# An antibody Fv against the SWIRM domain of yeast ADA2

The starting design is an antibody Fv that sits across a helix and neighbouring loop residues of its target, the SWIRM domain of the SAGA complex subunit ADA2 from Saccharomyces cerevisiae. All structures and binding outcomes here are computed predictions, with no laboratory measurement behind them.

Target: GGRKKNMTISDIQHAPDYALLSNDEQQLCIQLKILPKPYLVLKEVMFRELLKTGGNLSKSACRELLNIDPIKANRIYDFFQSQNWM

Starting design: VH: EVQLVQSGAEVKKPGSSVKVSCKASGGSSRSYYISWVRQAPGQGLEWMGGIFPIDGTANYAQKFQGRVTITADESTSTAYMELSSLRSEDTAVYYCARLKLSTLQYASWGQGTLVTVSS VL: NFMLTQPHSVSESPGKTVTISCTRSSGNIGYHGGYWYQQRPGSAPTTVIYRGNNRASGVPDRFSGSIDSSSNSASLTISGLKTEDEADYYCQSIDYSNKSSVFGGGTKLTVL

Binder residues are marked HC (heavy chain) or LC (light chain) and numbered sequentially along each chain. Unmarked residues belong to the target.

Along the helix, HC Phe52 lies against Arg48, Leu51 and Lys52, while HC Asp55 forms a salt bridge with Lys52. HC Leu101 covers Glu44 and Arg48, and HC Leu104 meets Phe47. LC Tyr96 rests where the helix turns into a loop, and LC Tyr31, LC His32 and LC Arg51 gather around the terminal Trp85 and Met86. Each variant is compared with the working design, the best one so far.

## 1. HC p.Arg30Gln

With HC p.Arg30Gln in CDR-H1, the modelled interaction gets weaker. The arginine's backbone hydrogen-bonds to Arg48, whereas glutamine only grazes Glu44. A new backbone hydrogen bond from HC Ser31 to Glu44 does not compensate. Losing a positive charge near that acidic residue may contribute, and the arginine stays.

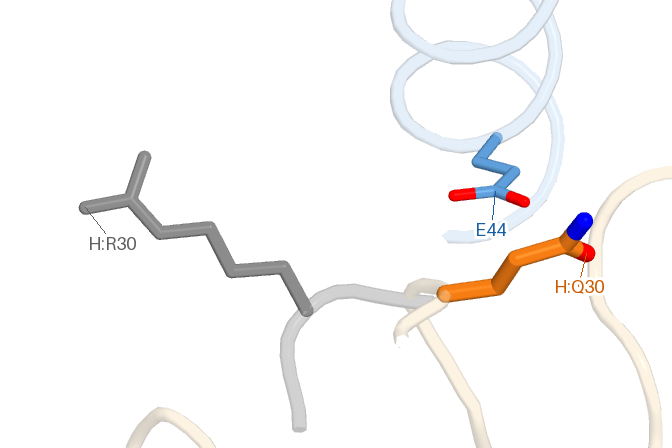
HC p.Arg30Gln near Glu44, with the old binder laid onto the new pose, the old side chain gray, the new one orange and the target blue. Each close-up shows one of several predicted models, with close polar atoms joined by dashes; some don't hold up in repeat predictions, and the text doesn't count them.

## 2. LC p.Tyr96His

The CDR-L3 swap LC p.Tyr96His makes the Fv far less likely to bind, by the model. Tyrosine spreads over Leu50, Leu51, Gly54 and Gly55; with histidine, the binder cannot be placed reliably. A smaller, more polar ring plausibly suits this patch of leucines and glycines poorly. The swap is dropped.

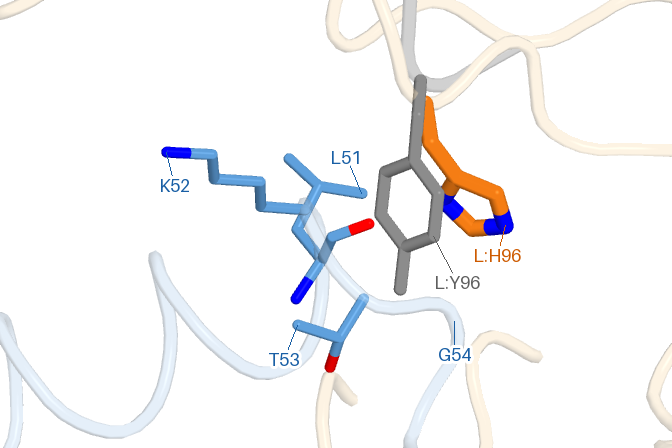
LC p.Tyr96His with Leu51, Lys52, Thr53 and Gly54, the old binder overlaid on the new pose.

## 3. LC p.Ile94Leu

LC p.Ile94Leu, also in CDR-L3, strengthens the modelled interaction and enters the working design. Isoleucine just brushes Leu51, leucine has no consistent target contact in this variant, and HC Ser102 stops packing against Glu44. These contacts do not explain the gain, although moving the side chain's branch point might help the loop settle.

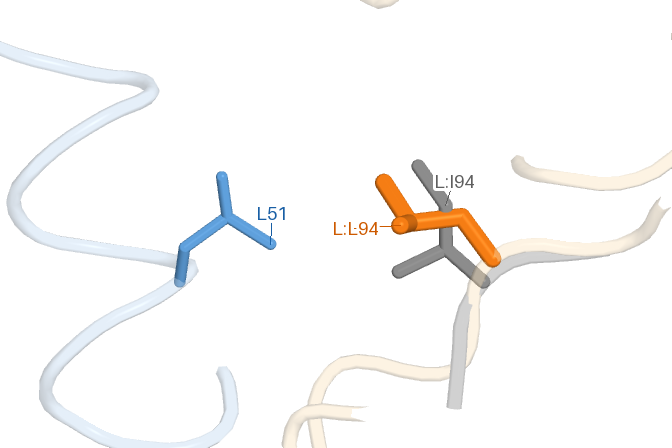
LC p.Ile94Leu beside Leu51.

## 4. LC p.Tyr96Met

After LC p.Tyr96Met, the modelled interaction is about as strong as before, and tyrosine is retained. Methionine keeps Leu50 and Leu51 but gives up the two glycines, while HC Tyr33 picks up Leu51 and LC His32 picks up Phe47. Set beside histidine, this suggests that a hydrophobic cover for the leucines matters more than a ring.

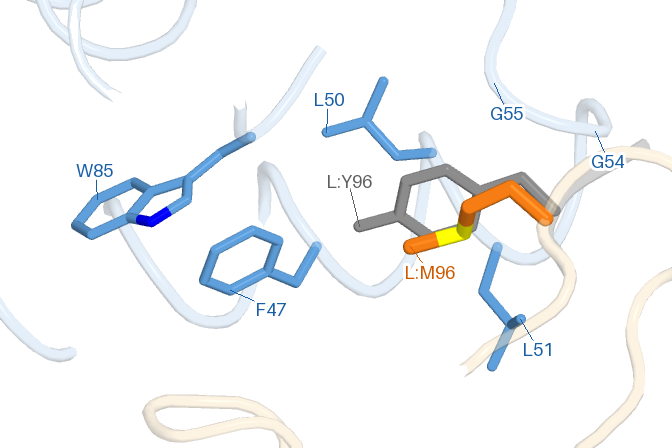
LC p.Tyr96Met among Phe47, Leu50, Leu51, Gly54, Gly55 and Trp85.

## 5. HC p.Ser31Gly/p.Ala58Thr and LC p.Gly30Arg/p.Ser101His

The variant combining HC p.Ser31Gly/p.Ala58Thr with LC p.Gly30Arg/p.Ser101His is more likely to bind, by the model, and all four swaps are carried forward. HC Gly31 surrenders the serine's hydrogen bond to Glu44 and only skims Glu44 and Arg48. LC Arg30 just reaches Asn84, and the other two positions have no steady target contact before or after.

In CDR-H2, HC Ile54 now leans on Arg48 and HC Thr57 on Lys52. Closer seating of that loop may account for the gain, but no single swap can be credited.

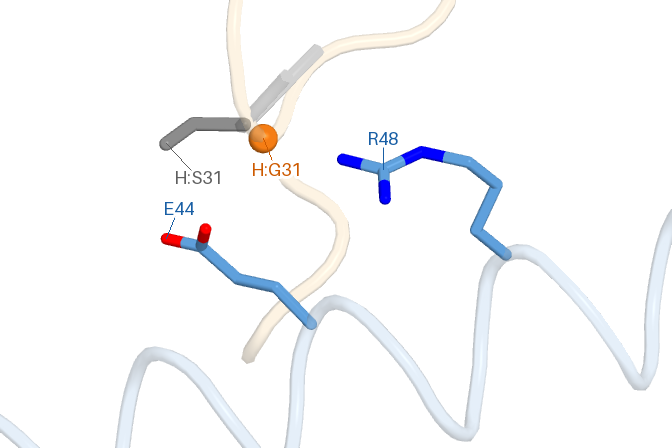
HC p.Ser31Gly next to Glu44 and Arg48.

## 6. LC p.Tyr31Lys

LC p.Tyr31Lys in CDR-L1 leaves the modelled interaction essentially unchanged and is not adopted. Tyrosine rests against Asn84, and lysine against Met86 instead. LC His32 gains Phe47 and a backbone-to-backbone hydrogen bond with Asn84, while HC Ile54 loses Arg48. The target's tail seems to accept more than one arrangement.

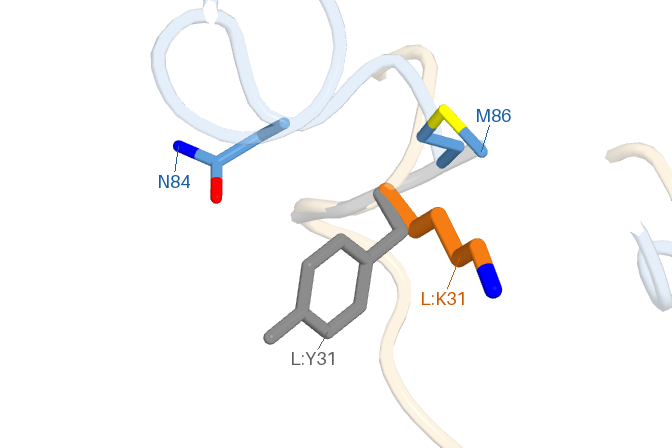
LC p.Tyr31Lys with Asn84 and Met86.

## 7. HC p.Gly31Asn/p.Phe52Ile/p.Asp55Tyr/p.Ser102Tyr

Under HC p.Gly31Asn/p.Phe52Ile/p.Asp55Tyr/p.Ser102Tyr, the modelled interaction gets much weaker, and the set is discarded. No dependable pose emerges, so the new contacts are unknown. The swaps remove the ring over Arg48, Leu51 and Lys52 and the charge paired with Lys52. They also add bulk at HC Gly31, near Glu44, and at HC Ser102, whose backbone bonds to Kly43's position on the helix, Lys43. Lost contacts or crowding could be responsible, and their effects cannot be separated.

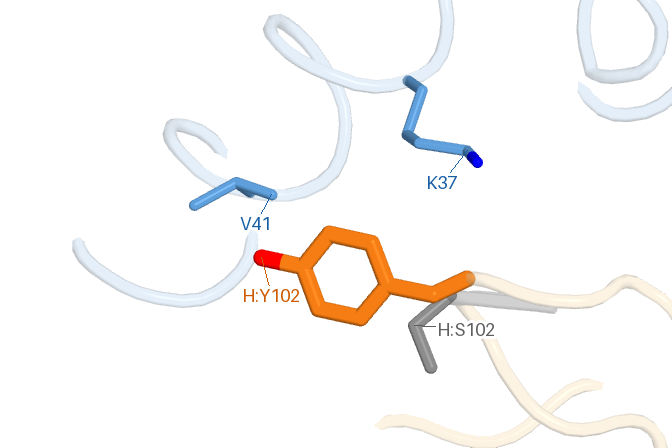
HC p.Ser102Tyr with Lys37 and Val41, the old binder superimposed on the new pose.

## 8. HC p.Ile54Val

By the model, HC p.Ile54Val is about as likely to bind as the working design, which keeps isoleucine. Valine, one carbon shorter, scarcely reaches Arg48, where isoleucine packs. LC Lys99 also loses packing against Lys52 and Gly54, but HC Arg30 gains packing against Glu44 and HC Leu104 against Leu51. These small shifts may cancel out.

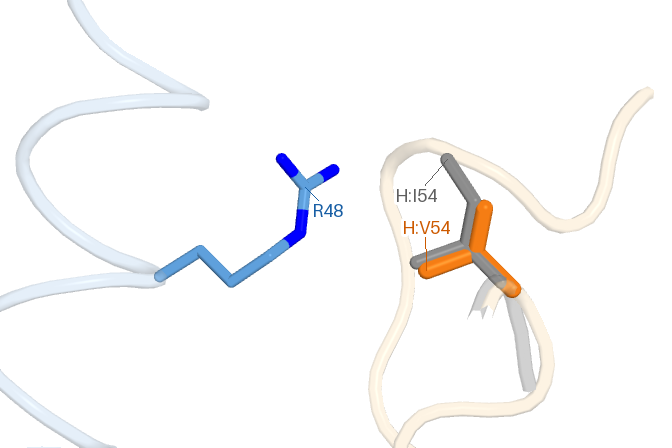
HC p.Ile54Val beside Arg48.

## 9. HC p.Phe52Asp

The modelled interaction weakens with HC p.Phe52Asp, so phenylalanine remains. Aspartate forms a salt bridge with Arg48, but the ring it replaces spans Arg48, Leu51 and Lys52. HC Ile54, HC Thr57 and LC Lys99 also lose packing on this stretch. Arginine and lysine have long hydrocarbon stems, and covering them together with Leu51 appears to be worth more than one added charge pair.

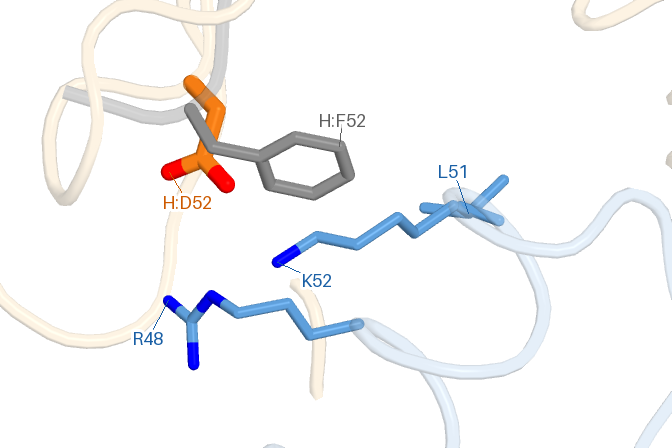
HC p.Phe52Asp facing Arg48, Leu51 and Lys52.

## 10. HC p.Arg30Ser/p.Gly31Ser/p.Thr57Val and LC p.Asn98Gln

Together, HC p.Arg30Ser/p.Gly31Ser/p.Thr57Val and LC p.Asn98Gln make binding less likely, by the model, and none is kept. HC Ser30 cannot maintain the salt bridge that arginine makes to Glu44 in the working design, and HC Val57 only brushes Lys52, where threonine packs. HC Ser31 adds hydrogen bonds to Glu44 and Arg48, while LC position 98 stays without steady contact.

The lost salt bridge is a reasonable suspect, since variant 1 also suffers without this arginine, but the four swaps are not tested apart.

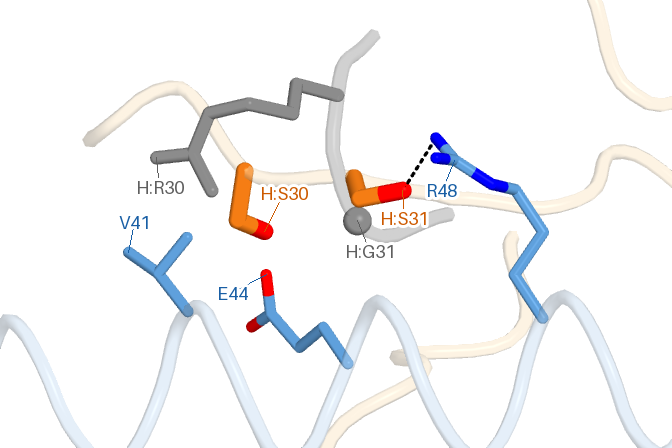
HC p.Arg30Ser/p.Gly31Ser with Val41, Glu44 and Arg48.

## 11. HC p.Tyr33Ala

With HC p.Tyr33Ala in CDR-H1, the modelled interaction gets stronger, and alanine joins the working design. Neither side chain contacts the target steadily here, and LC Lys99 loses its hydrogen bond to the Lys52 backbone. The contacts leave the gain unexplained; removing a bulky ring may give neighbouring loops more room.

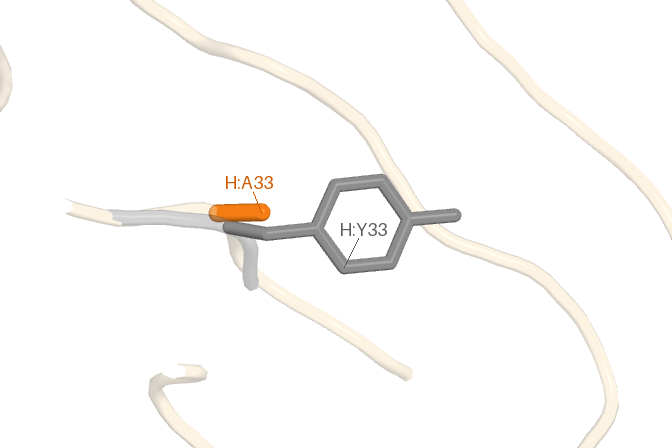
HC p.Tyr33Ala, with no target residue near enough to be drawn.

## 12. HC p.Gly31Ser/p.Ala107Gln and LC p.Arg30Gly/p.Tyr96Leu

HC p.Gly31Ser/p.Ala107Gln with LC p.Arg30Gly/p.Tyr96Leu makes little difference to the modelled interaction, and the working design stands. LC Leu96 covers the same leucines and glycines as tyrosine, without its hydrogen bond to the Trp85 backbone. LC Gly30 gives up most of the contact with Asn84, HC Ser31 hydrogen-bonds to Glu44, and HC position 107 has no steady partner either way. HC Asn59 gains a hydrogen bond to the Leu51 backbone. Compensation is possible, but the result fits a mainly hydrophobic role for LC position 96.

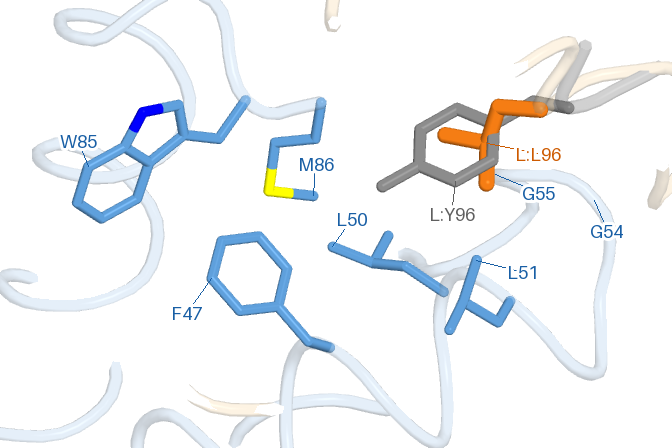
LC p.Tyr96Leu amid Phe47, Leu50, Leu51, Gly54, Gly55, Trp85 and Met86.

## 13. LC p.Arg51Tyr

The CDR-L2 variant LC p.Arg51Tyr is neither clearly more nor less likely to bind, by the model, and is set aside. Arginine touches Trp85 but brings its positive charge close to that of Lys43. Tyrosine removes this pairing, keeps Trp85 and adds Phe47, while LC Lys99 loses packing against Lys52. The apparent repulsion may therefore cost little.

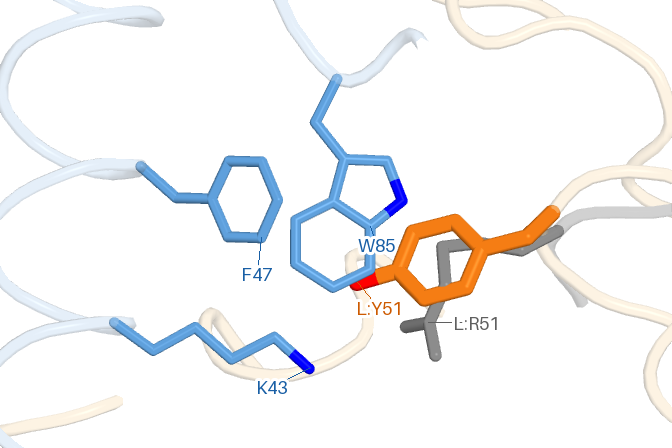
LC p.Arg51Tyr with Lys43, Phe47 and Trp85.

## 14. LC p.Tyr31Arg

The modelled interaction holds about level with LC p.Tyr31Arg, so tyrosine stays. Arginine preserves the Asn84 contact, packs against Met86 and hydrogen-bonds to its backbone. As with lysine, reaching the terminal residue brings no evident benefit, perhaps because a chain end is mobile and exposed to water.

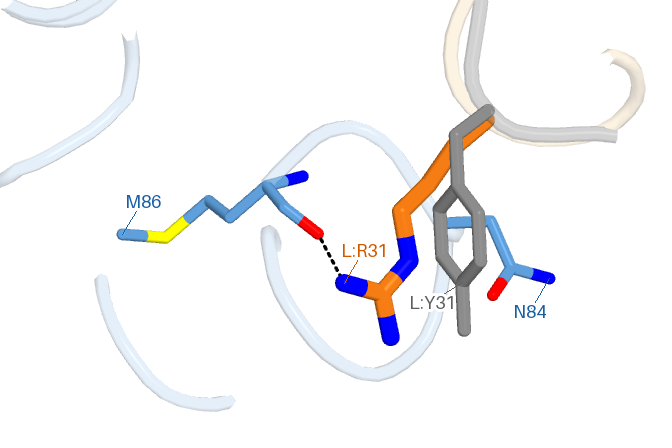
LC p.Tyr31Arg alongside Asn84 and Met86.

## The final design and what the target wants

The best design overall is variant 11, which carries HC p.Ser31Gly/p.Tyr33Ala/p.Ala58Thr and LC p.Gly30Arg/p.Ile94Leu/p.Ser101His. By the model, it is far more likely to bind than the start, and its interface is predicted with confidence.

Final design: VH: EVQLVQSGAEVKKPGSSVKVSCKASGGSSRGYAISWVRQAPGQGLEWMGGIFPIDGTTNYAQKFQGRVTITADESTSTAYMELSSLRSEDTAVYYCARLKLSTLQYASWGQGTLVTVSS VL: NFMLTQPHSVSESPGKTVTISCTRSSGNIRYHGGYWYQQRPGSAPTTVIYRGNNRASGVPDRFSGSIDSSSNSASLTISGLKTEDEADYYCQSLDYSNKSHVFGGGTKLTVL

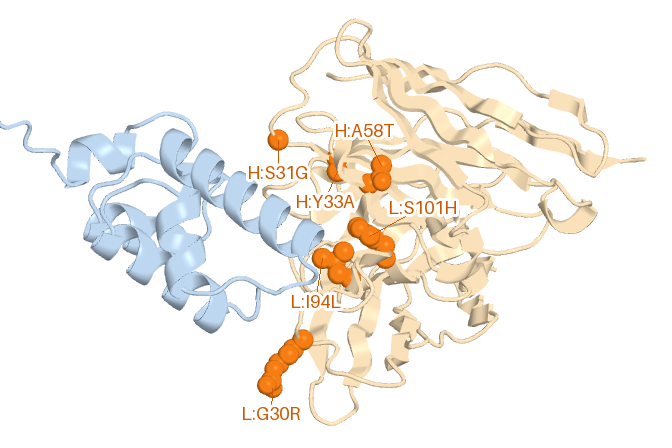
The whole final complex, with the target pale blue, the binder pale orange and side chains that differ from the start as orange spheres.

The predictions favor hydrophobic cover around Leu51. This means a ring such as phenylalanine at HC position 52, and tyrosine or methionine at LC position 96, with leucine also tolerated in combination. Complementary charges flank that cover, HC Arg30 pairing with Glu44 and HC Asp55 with Lys52, though the aspartate is never swapped alone. HC Leu101 and HC Leu104 supply further packing whose importance is untested.

Off the main contacts, the model prefers alanine to tyrosine at HC position 33 and leucine to isoleucine at LC position 94. It is indifferent to the alternatives tried at HC position 54 and LC positions 31 and 51. The predictions argue against putting histidine on the leucine patch, trading HC Phe52 for an acid, removing HC Arg30, or replacing the central ring and salt bridge while adding bulk along the helix.